Student: The target is a radical SAM core domain-containing protein from Petrotogaceae: MILSGIRTFSFVDYPKKISAVIYTGGCNFKCPWCHNWKIAYSNNYKKIPEDTIIKKLIDLKKRLNAVCITGGEPTINNDLFEFIQKIKQLDYEIKLDTNGTNPKMLEKLLKKDLINYVAMDIKSSPKNYEKLTNTKLNMDNIFKSIDILRKNSIDYEFRMTFVPNLSNQKDIEFFENFINQNEKGYITIANSTEIFKINKNVKLKTEKLIIR

The starting design is a 64-residue minibinder: QTKPFRESEALFEDFVESDDSDLASIRRGFEALRARIERNDPLDLELEILALIEQNISRAEAAL

This is the structural model for those sequences.
């Protein structure tokens, strides 16, 4: 596991819970607008020993019952399954953030009941995905991950970041049509970062998506 | 809630990160935190977070 950070307290990352947040290093995307770009695709991030993270979670357990795993892309780590098993043995509820590029890992985690909540990114409409992620990818894996979530008894959400410089109305329309009646679709407007400037003001108008 | 609550957030974070390891000390620290927040015109969000923290502490106490 590439482990790049931990926040010991969050009330916004796990719905209806307070949680710790674990940040994994590395990502298979290079989104220009990524708010975690330093740990995702910069070579300028700290690597924290796994035992240090596990010891911290043991210490926090009397005050917290939930952990969010996010960062870059957690599923690029081949040992994510074993890492999540260790956290589950501490009796935490676990939320996984993912870009959905590894349906095999996602299915494996769900079949073993190792995670309680999934937040899956939908970066854009399919035609705009390469622009938003700065990455060539096979969209089949994204669609497989969506199908896996819909076929499992798991709490999940889909979320899109609207990037004023890169996103457009077709992205919103795709996401609106994609979200089923009983699903939650969240949309937010990206903020400028140190490496990516946004100089357009946008107001999102949608009846179906939850502006967050 | 989209509004930050800067002073209270720091208090919650300090409580979660405290060095107290036994449940009696953790409970006393929580009661002090709750009293401080409740007497200072508490926000609905602050009361919600207090309830979530107490629920976690109570779960740990019941497991003894």
């Amino acid at each position: 596991m590439i482990l790049s950070g931990i926040r010991t307290f969050s009330f916004v990352d796990y719905p209806k819970k307070i949680s710790a947040v674990i940040y994994t290093g590395g990502c298979n995307f290079k989104c220009p607008w990524c708010h975690n770009w330093k740990i995702a695709y910069s070579n300028n991030y700290k690597k924290i020993p796994e035992d240090t993270i596990i010891k911290k979670l043991i210490d926090l357990k009397k005050r917290l019952n939930a952990v969010c795993i996010t960062g870059g892309e957690p599923t690029i780590n081949n040992d994510l399954f074993e890492f999540i098993q260790k956290i589950k043995q501490l009796d935490y509820e676990i939320k996984l953030d993912t870009n959905g590029t590894n349906p095999k890992m996602l299915e494996k985690l769900l079949k073993k009941d190792l995670i309680n909540y999934v937040a899956m990114d939908i970066k854009s409409s399919p035609k705009n995905y390469e622009k938003l992620t700065n990455t060539k990818l096979n969209m089949d894996n994204i669609f497989k991950s969506i199908d896996i979530l819909r076929k499992n008894s798991i709490d999940y959400e889909f979320r899109m970041t609207f990037v004023p410089n890169l996103s457009n109305q077709k992205d919103i329309e795709f996401f609106e049509n994609f979200i089923n009646q009983n699903e939650k679709g969240y949309i937010t407007i990206a903020n400028s970062t140190e490496i990516f400037k946004i100089n357009k003001n946008v107001k999102l108008k949608t009846e179906k998506l939850i502006i967050r | 809630q989209t509004k930050p609550f800067r002073e209270s957030e720091a208090l919650f974070e300090d409580f979660v990160e405290s060095d107290d390891s036994d449940l009696a000390s953790i409970r006393r620290g929580f009661e002090a935190l709750r009293a401080r927040i409740e007497r200072n015109d508490p926000l609905d969000l602050e009361l919600e977070i207090l309830a979530l923290i107490e629920q976690n502490i109570s779960r740990a106490e019941a497991a003894l």

Where do they meet?

Tutor: The site spans the target's T8, F9 and F11 loop, K16 to I18, and K56 to N65. The binder meets it mainly with helices 1 and 3 and the start of helix 2. The structures and every gain or loss in binding are computed, with no measurement to confirm them.

Student: Calling the best design so far the parent, would ordering F15→Y with S21→W give me a better binder?

Tutor: No, a far worse one is predicted. In the parent, the backbones of helical residues F15 and S21 hydrogen-bond to target R63 and K62 respectively, and F15 also rests against R63. The mutant has no reliable placement, so the cause is unclear.

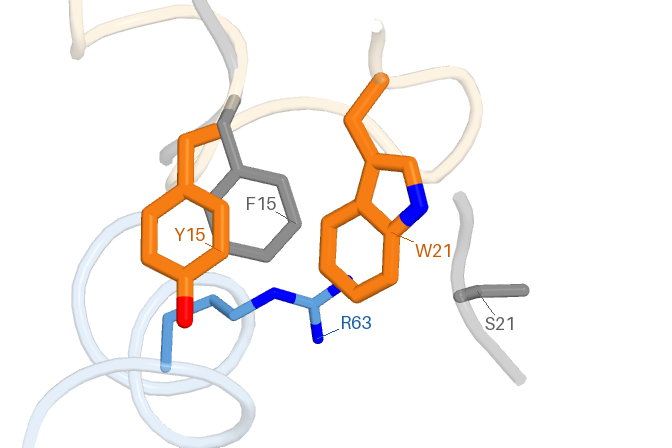
F15→Y and S21→W near target R63, with old side chains gray, new ones orange and target residues blue. Only one of the repeated predictions is pictured each time, with dashes for its possible hydrogen bonds; the discussion ignores those that don't recur across predictions.

Student: Does the F5→T, F15→E mutant show enhanced affinity?

Tutor: No, predicted affinity is greatly diminished. Helix 1 gives up the rings lying against target F11 and R63, and no dependable pose emerges. Glutamate could pair with arginine, but lacks phenylalanine's broad surface.

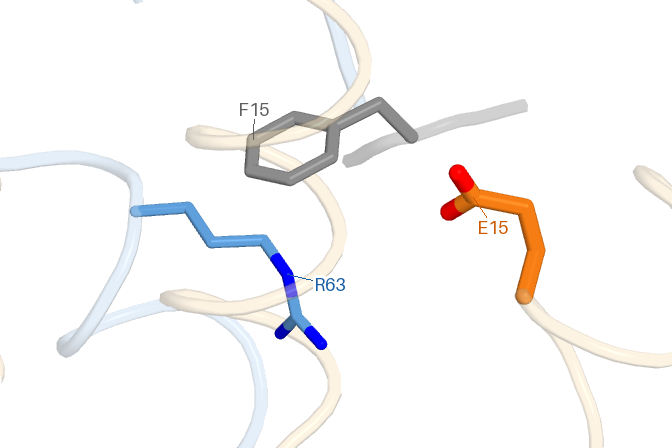
F15→E near target R63, overlaid on the parent's pose.

Student: How do E17→K and L52→N affect recognition of the target?

Tutor: Modelled recognition suffers. Binder E17 hydrogen-bonds to target T8, which lysine only grazes. In helix 3, L52 covers target K17 and I18, while the more polar asparagine keeps only K17. Either loss could matter.

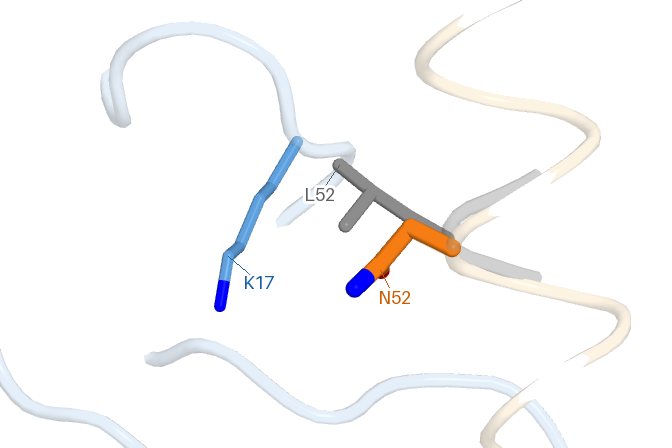
L52→N near target K17, with the parent overlaid on the new pose.

Student: Is F5→M with N56→E worth pursuing?

Tutor: No, it is expected to bind far worse, with no clear pose. F5 loses its ring beside target F11. In helix 3, N56 hydrogen-bonds to the target's R63 backbone, and glutamate lacks its amide donor, a possible cause.

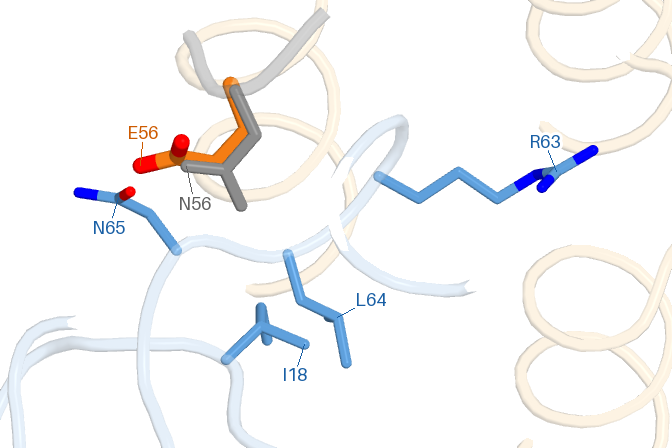
N56→E near target I18, R63, L64 and N65.

Student: Would L45→I with I49→P help or hurt?

Tutor: Hurt badly, the prediction says. Both original helix 3 residues touch target F11, and I49 also meets F9. The mutant's placement is uncertain; proline may disrupt the helix.

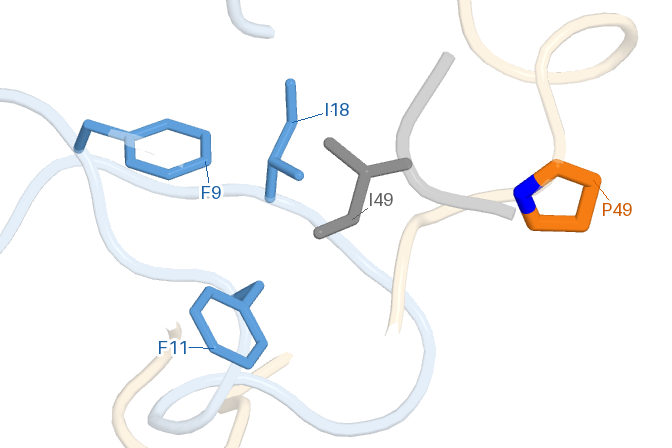
I49→P near target F9, F11 and I18, overlaid on the parent's pose.

Student: Evaluate the effect of E13→L and E17→V on affinity.

Tutor: Computed affinity falls sharply, without a trustworthy pose. In helix 1, E13 leans on target F9 and E17 hydrogen-bonds to T8. Valine's side chain cannot make that bond, which may contribute.

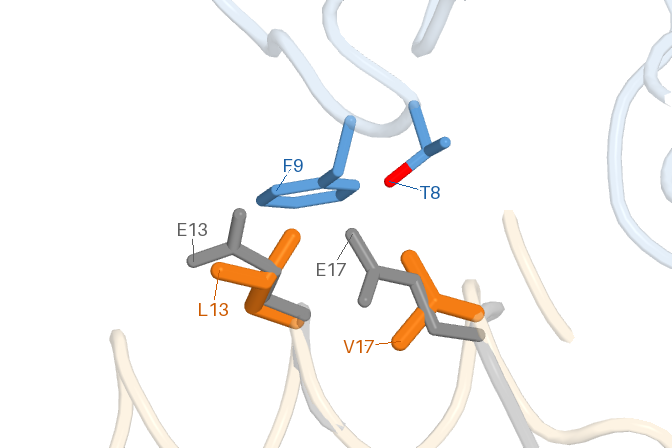
E17→V and E13→L near target T8 and F9, overlaid on the parent's pose.

Student: Would ordering E17→Y with N40→D get me a better binder?

Tutor: Yes, a far better one by prediction, and it becomes the parent. Tyrosine keeps the hydrogen bond to target T8 and adds one to K56. Binder S8, E9 and F12 settle against target F11, though the backbone bonds from D20 and S21 go. Loop position 40 has no lasting target contact either way, so tyrosine is the likelier cause, although it isn't tested alone.

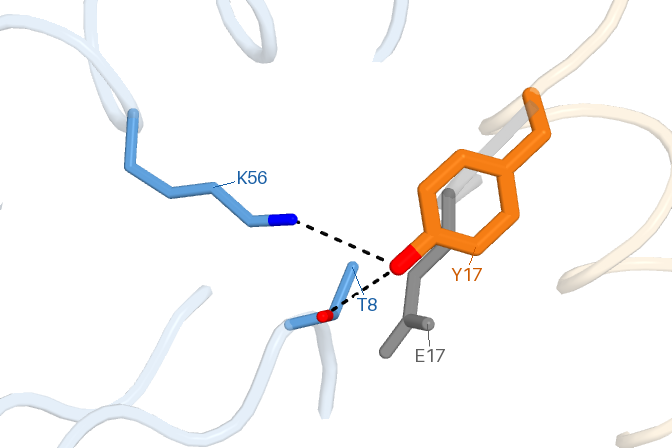
E17→Y near target T8 and K56.

Student: Does the E13→F, A60→Y mutant have enhanced affinity?

Tutor: No, predicted affinity is comparable, so the parent stays. F13 touches target F9 as glutamate does. In helix 3, A60 only brushes target K62 and R63, whereas tyrosine lies against both and hydrogen-bonds to R63. Binder D20 loses its salt bridge to R63, perhaps cancelling the gain.

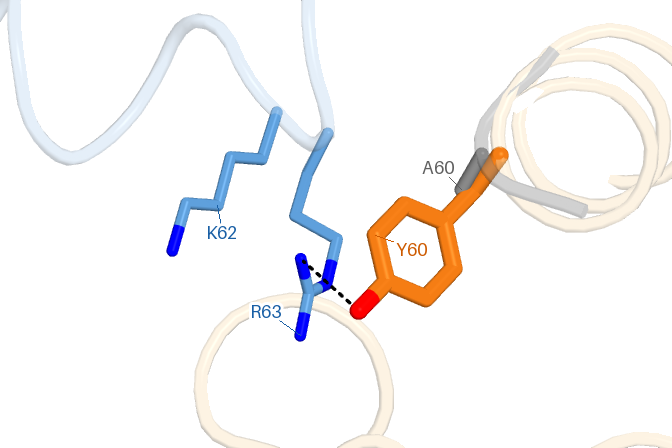
A60→Y near target K62 and R63.

Student: What do E13→Q and R59→E do to recognition?

Tutor: It suffers greatly in the prediction. The parent's E13 touches target F9, and R59, in helix 3, touches N65. One charge is removed and another reversed, but without a credible pose the contacts offer no explanation.

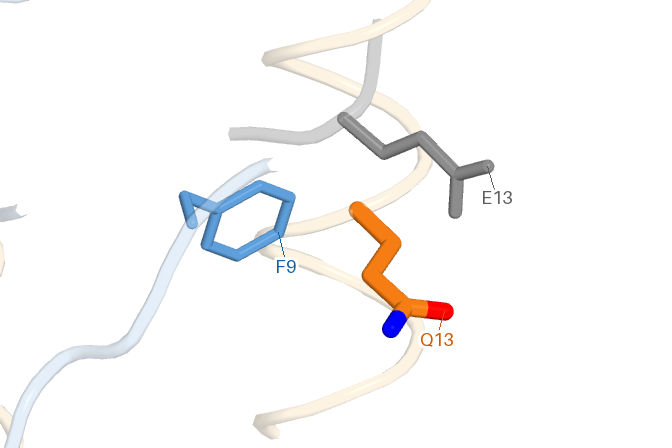
E13→Q near target F9, overlaid on the parent's pose.

Student: Is S8→M with V16→N worth pursuing?

Tutor: No, it is predicted to bind much worse. In helix 1, M8 keeps serine's contact with target F11. V16 lightly touches target T8, F9, L60 and R63, while asparagine holds none steadily. The binder shifts, its F12 leaves target I18 and L64, and its R6 nears the like-charged target R7.

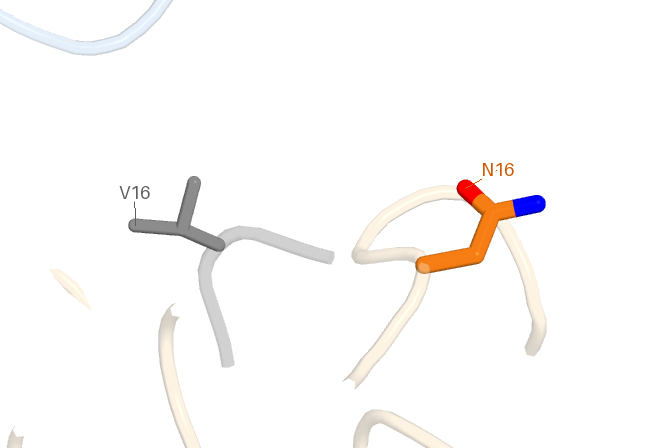
V16→N, with the parent overlaid on the new pose and no target residue close enough to draw.

Student: Would F12→M with R59→H help or hurt?

Tutor: Hurt considerably, as modelled. From helix 1, F12 spans target F9, F11, I18 and L64; methionine retains only F9 and F11. H59 scarcely reaches target N65, the binder moves, and Y17 loses its bond to K56. The ring may fill this hydrophobic patch better than a flexible chain does.

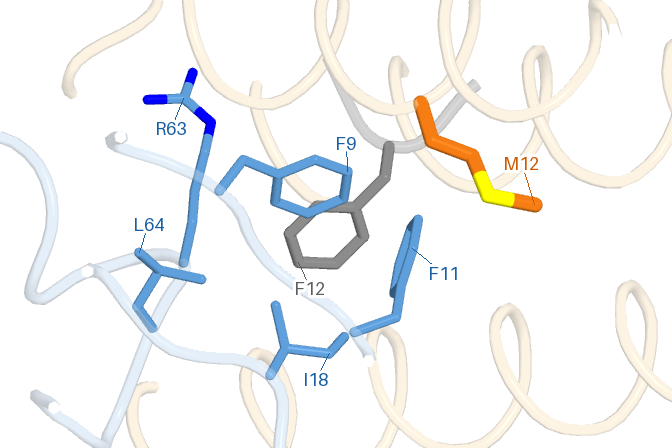
F12→M near target F9, F11, I18, R63 and L64.

Student: How should I rate S18→E with E48→G for affinity?

Tutor: Predicted affinity drops steeply, and the placement is unreliable. Loop residue S18 hydrogen-bonds to target R63 through backbone and side chain, a geometry glutamate may not match. E48 has no stable target contact, but glycine could loosen helix 3.

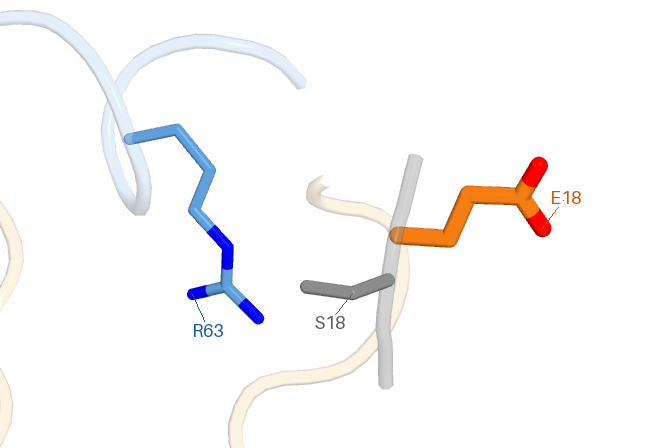
S18→E near target R63, overlaid on the parent's pose.

Student: Would E13→L with D20→W be a better binder to order?

Tutor: No, expect a far worse one. Tryptophan replaces D20's salt bridge to target R63 with simple packing. Position 13 moves from target F9 to F11, while binder S8 and E9 lose F11 and F12 loses F9. Both E13→L mutants fare badly, so I can't blame tryptophan alone.

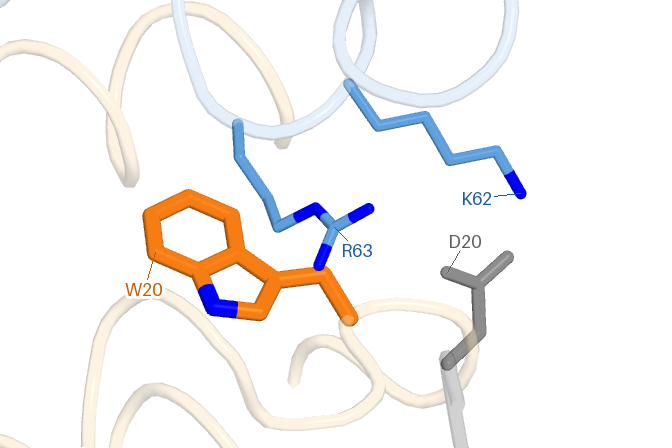
D20→W near target K62 and R63.

Student: Is affinity enhanced by E48→R with I53→Y?

Tutor: No, computed affinity is much diminished, with no convincing pose. In helix 3, I53 sits against target F11, where tyrosine may be too bulky. E48 makes no persistent contact, but arginine adds positive charge near a lysine-bearing target loop.

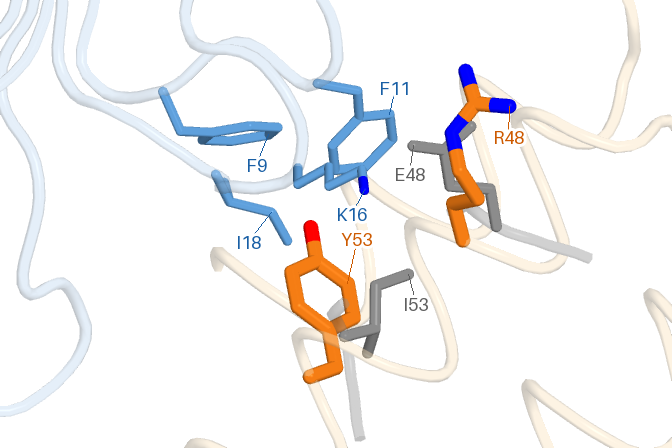
I53→Y and E48→R near target F9, F11, K16 and I18, overlaid on the parent's pose.

Student: Can you explain how S8→M and E13→T affect recognition?

Tutor: Predicted recognition improves, and this becomes the parent. M8 still meets target F11, and T13 only skims F9, which glutamate rests on. Methionine may offer the ring more nonpolar surface, though the contacts don't settle it. This also points to V16→N as the trouble in the earlier S8→M mutant.

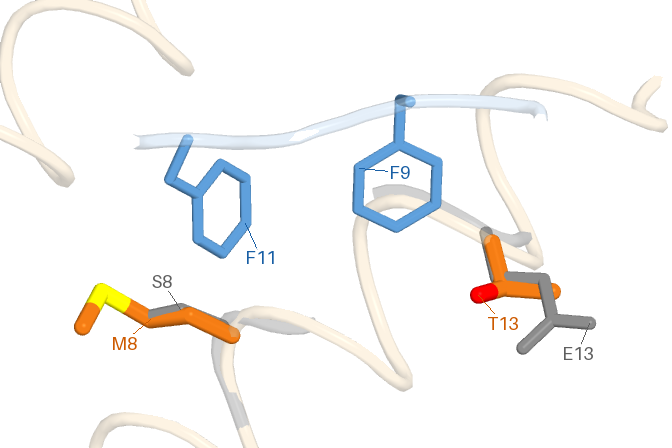
S8→M and E13→T near target F9 and F11.

Student: Is L23→R with N56→H worth taking further?

Tutor: No, it is modelled to bind worse. In helix 2, L23 grazes target R63, and arginine loses that touch. H56 lies against target I18 and L64 but gives up asparagine's bond to the R63 backbone. As with N56→E, that bond may be what is missed.

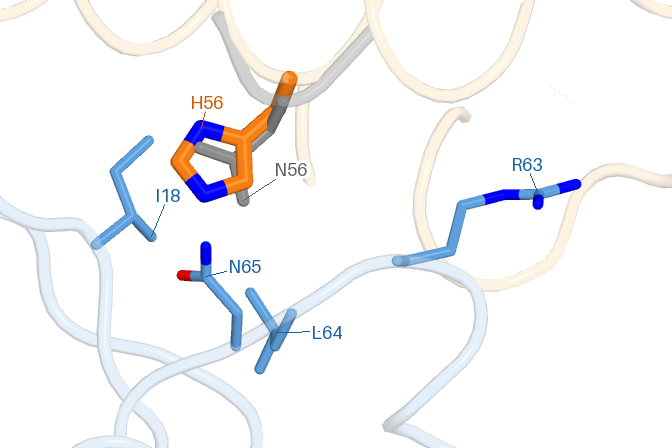
N56→H near target I18, R63, L64 and N65.

Student: Would F5→W with A60→S help or hurt?

Tutor: Neither, by prediction, so the parent stays. Tryptophan keeps target F11 and adds V12. Serine turns alanine's faint touch into hydrogen bonds with target R63 and the K62 backbone, while binder V16 loses T8. Again, new contacts at position 60 come with no evident gain.

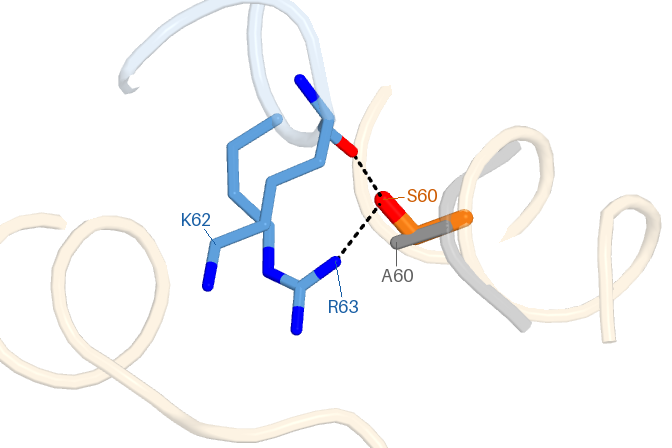
A60→S near target K62 and R63.

Student: Assess the effect of L23→H and I53→S on affinity.

Tutor: Predicted affinity decreases. H23 brushes target R63 as leucine does, but serine hardly reaches F11, where isoleucine fits snugly. Binder Y17 loses its bond to target K56, and S18 its side-chain bond to R63. Serine may leave a gap that loosens the interface.

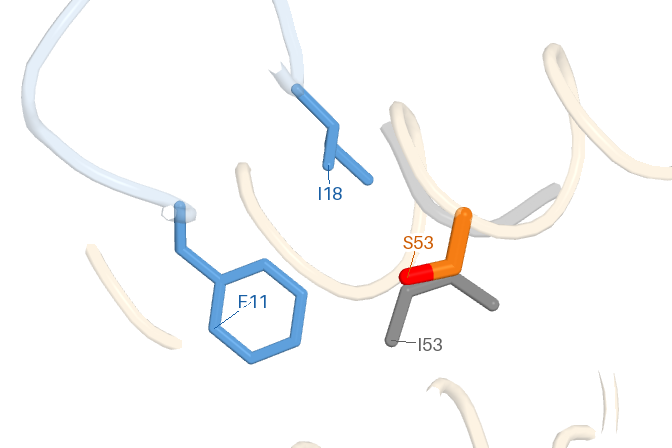
I53→S near target F11 and I18.

Student: Which design comes out best overall?

Tutor: The one carrying S8→M, E13→T, E17→Y and N40→D, predicted to bind far better than the start: QTKPFREMEALFTDFVYSDDSDLASIRRGFEALRARIERDDPLDLELEILALIEQNISRAEAAL

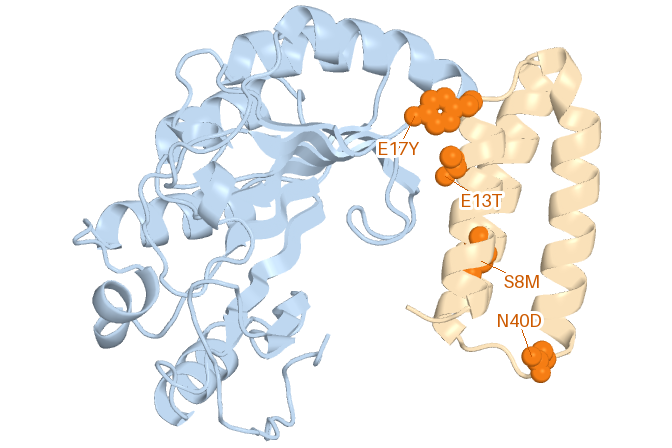
The final complex, with the target pale blue, the binder pale orange and side chains that differ from the start as orange spheres.

Student: So what does this target want?

Tutor: The predictions favor nonpolar side chains around target F11: a ring at binder position 5, methionine at 8, isoleucines at 49 and 53, and F12 reaching across to F9, I18 and L64. Nearby, L52 covers target K16 to I18 and V16 meets T8. They favor tyrosine at 17, hydrogen-bonding to target T8 and K56. Around target R63, they favor F15's ring, S18's hydrogen bonds, D20's negative charge and N56's amide. Position 60 looks tolerant.

They argue against small polar replacements at 16, 52 and 53, tyrosine at 53, proline or glycine in helix 3, and giving up the polar bonds to R63. Since the mutations come in pairs, each single-position preference remains an inference.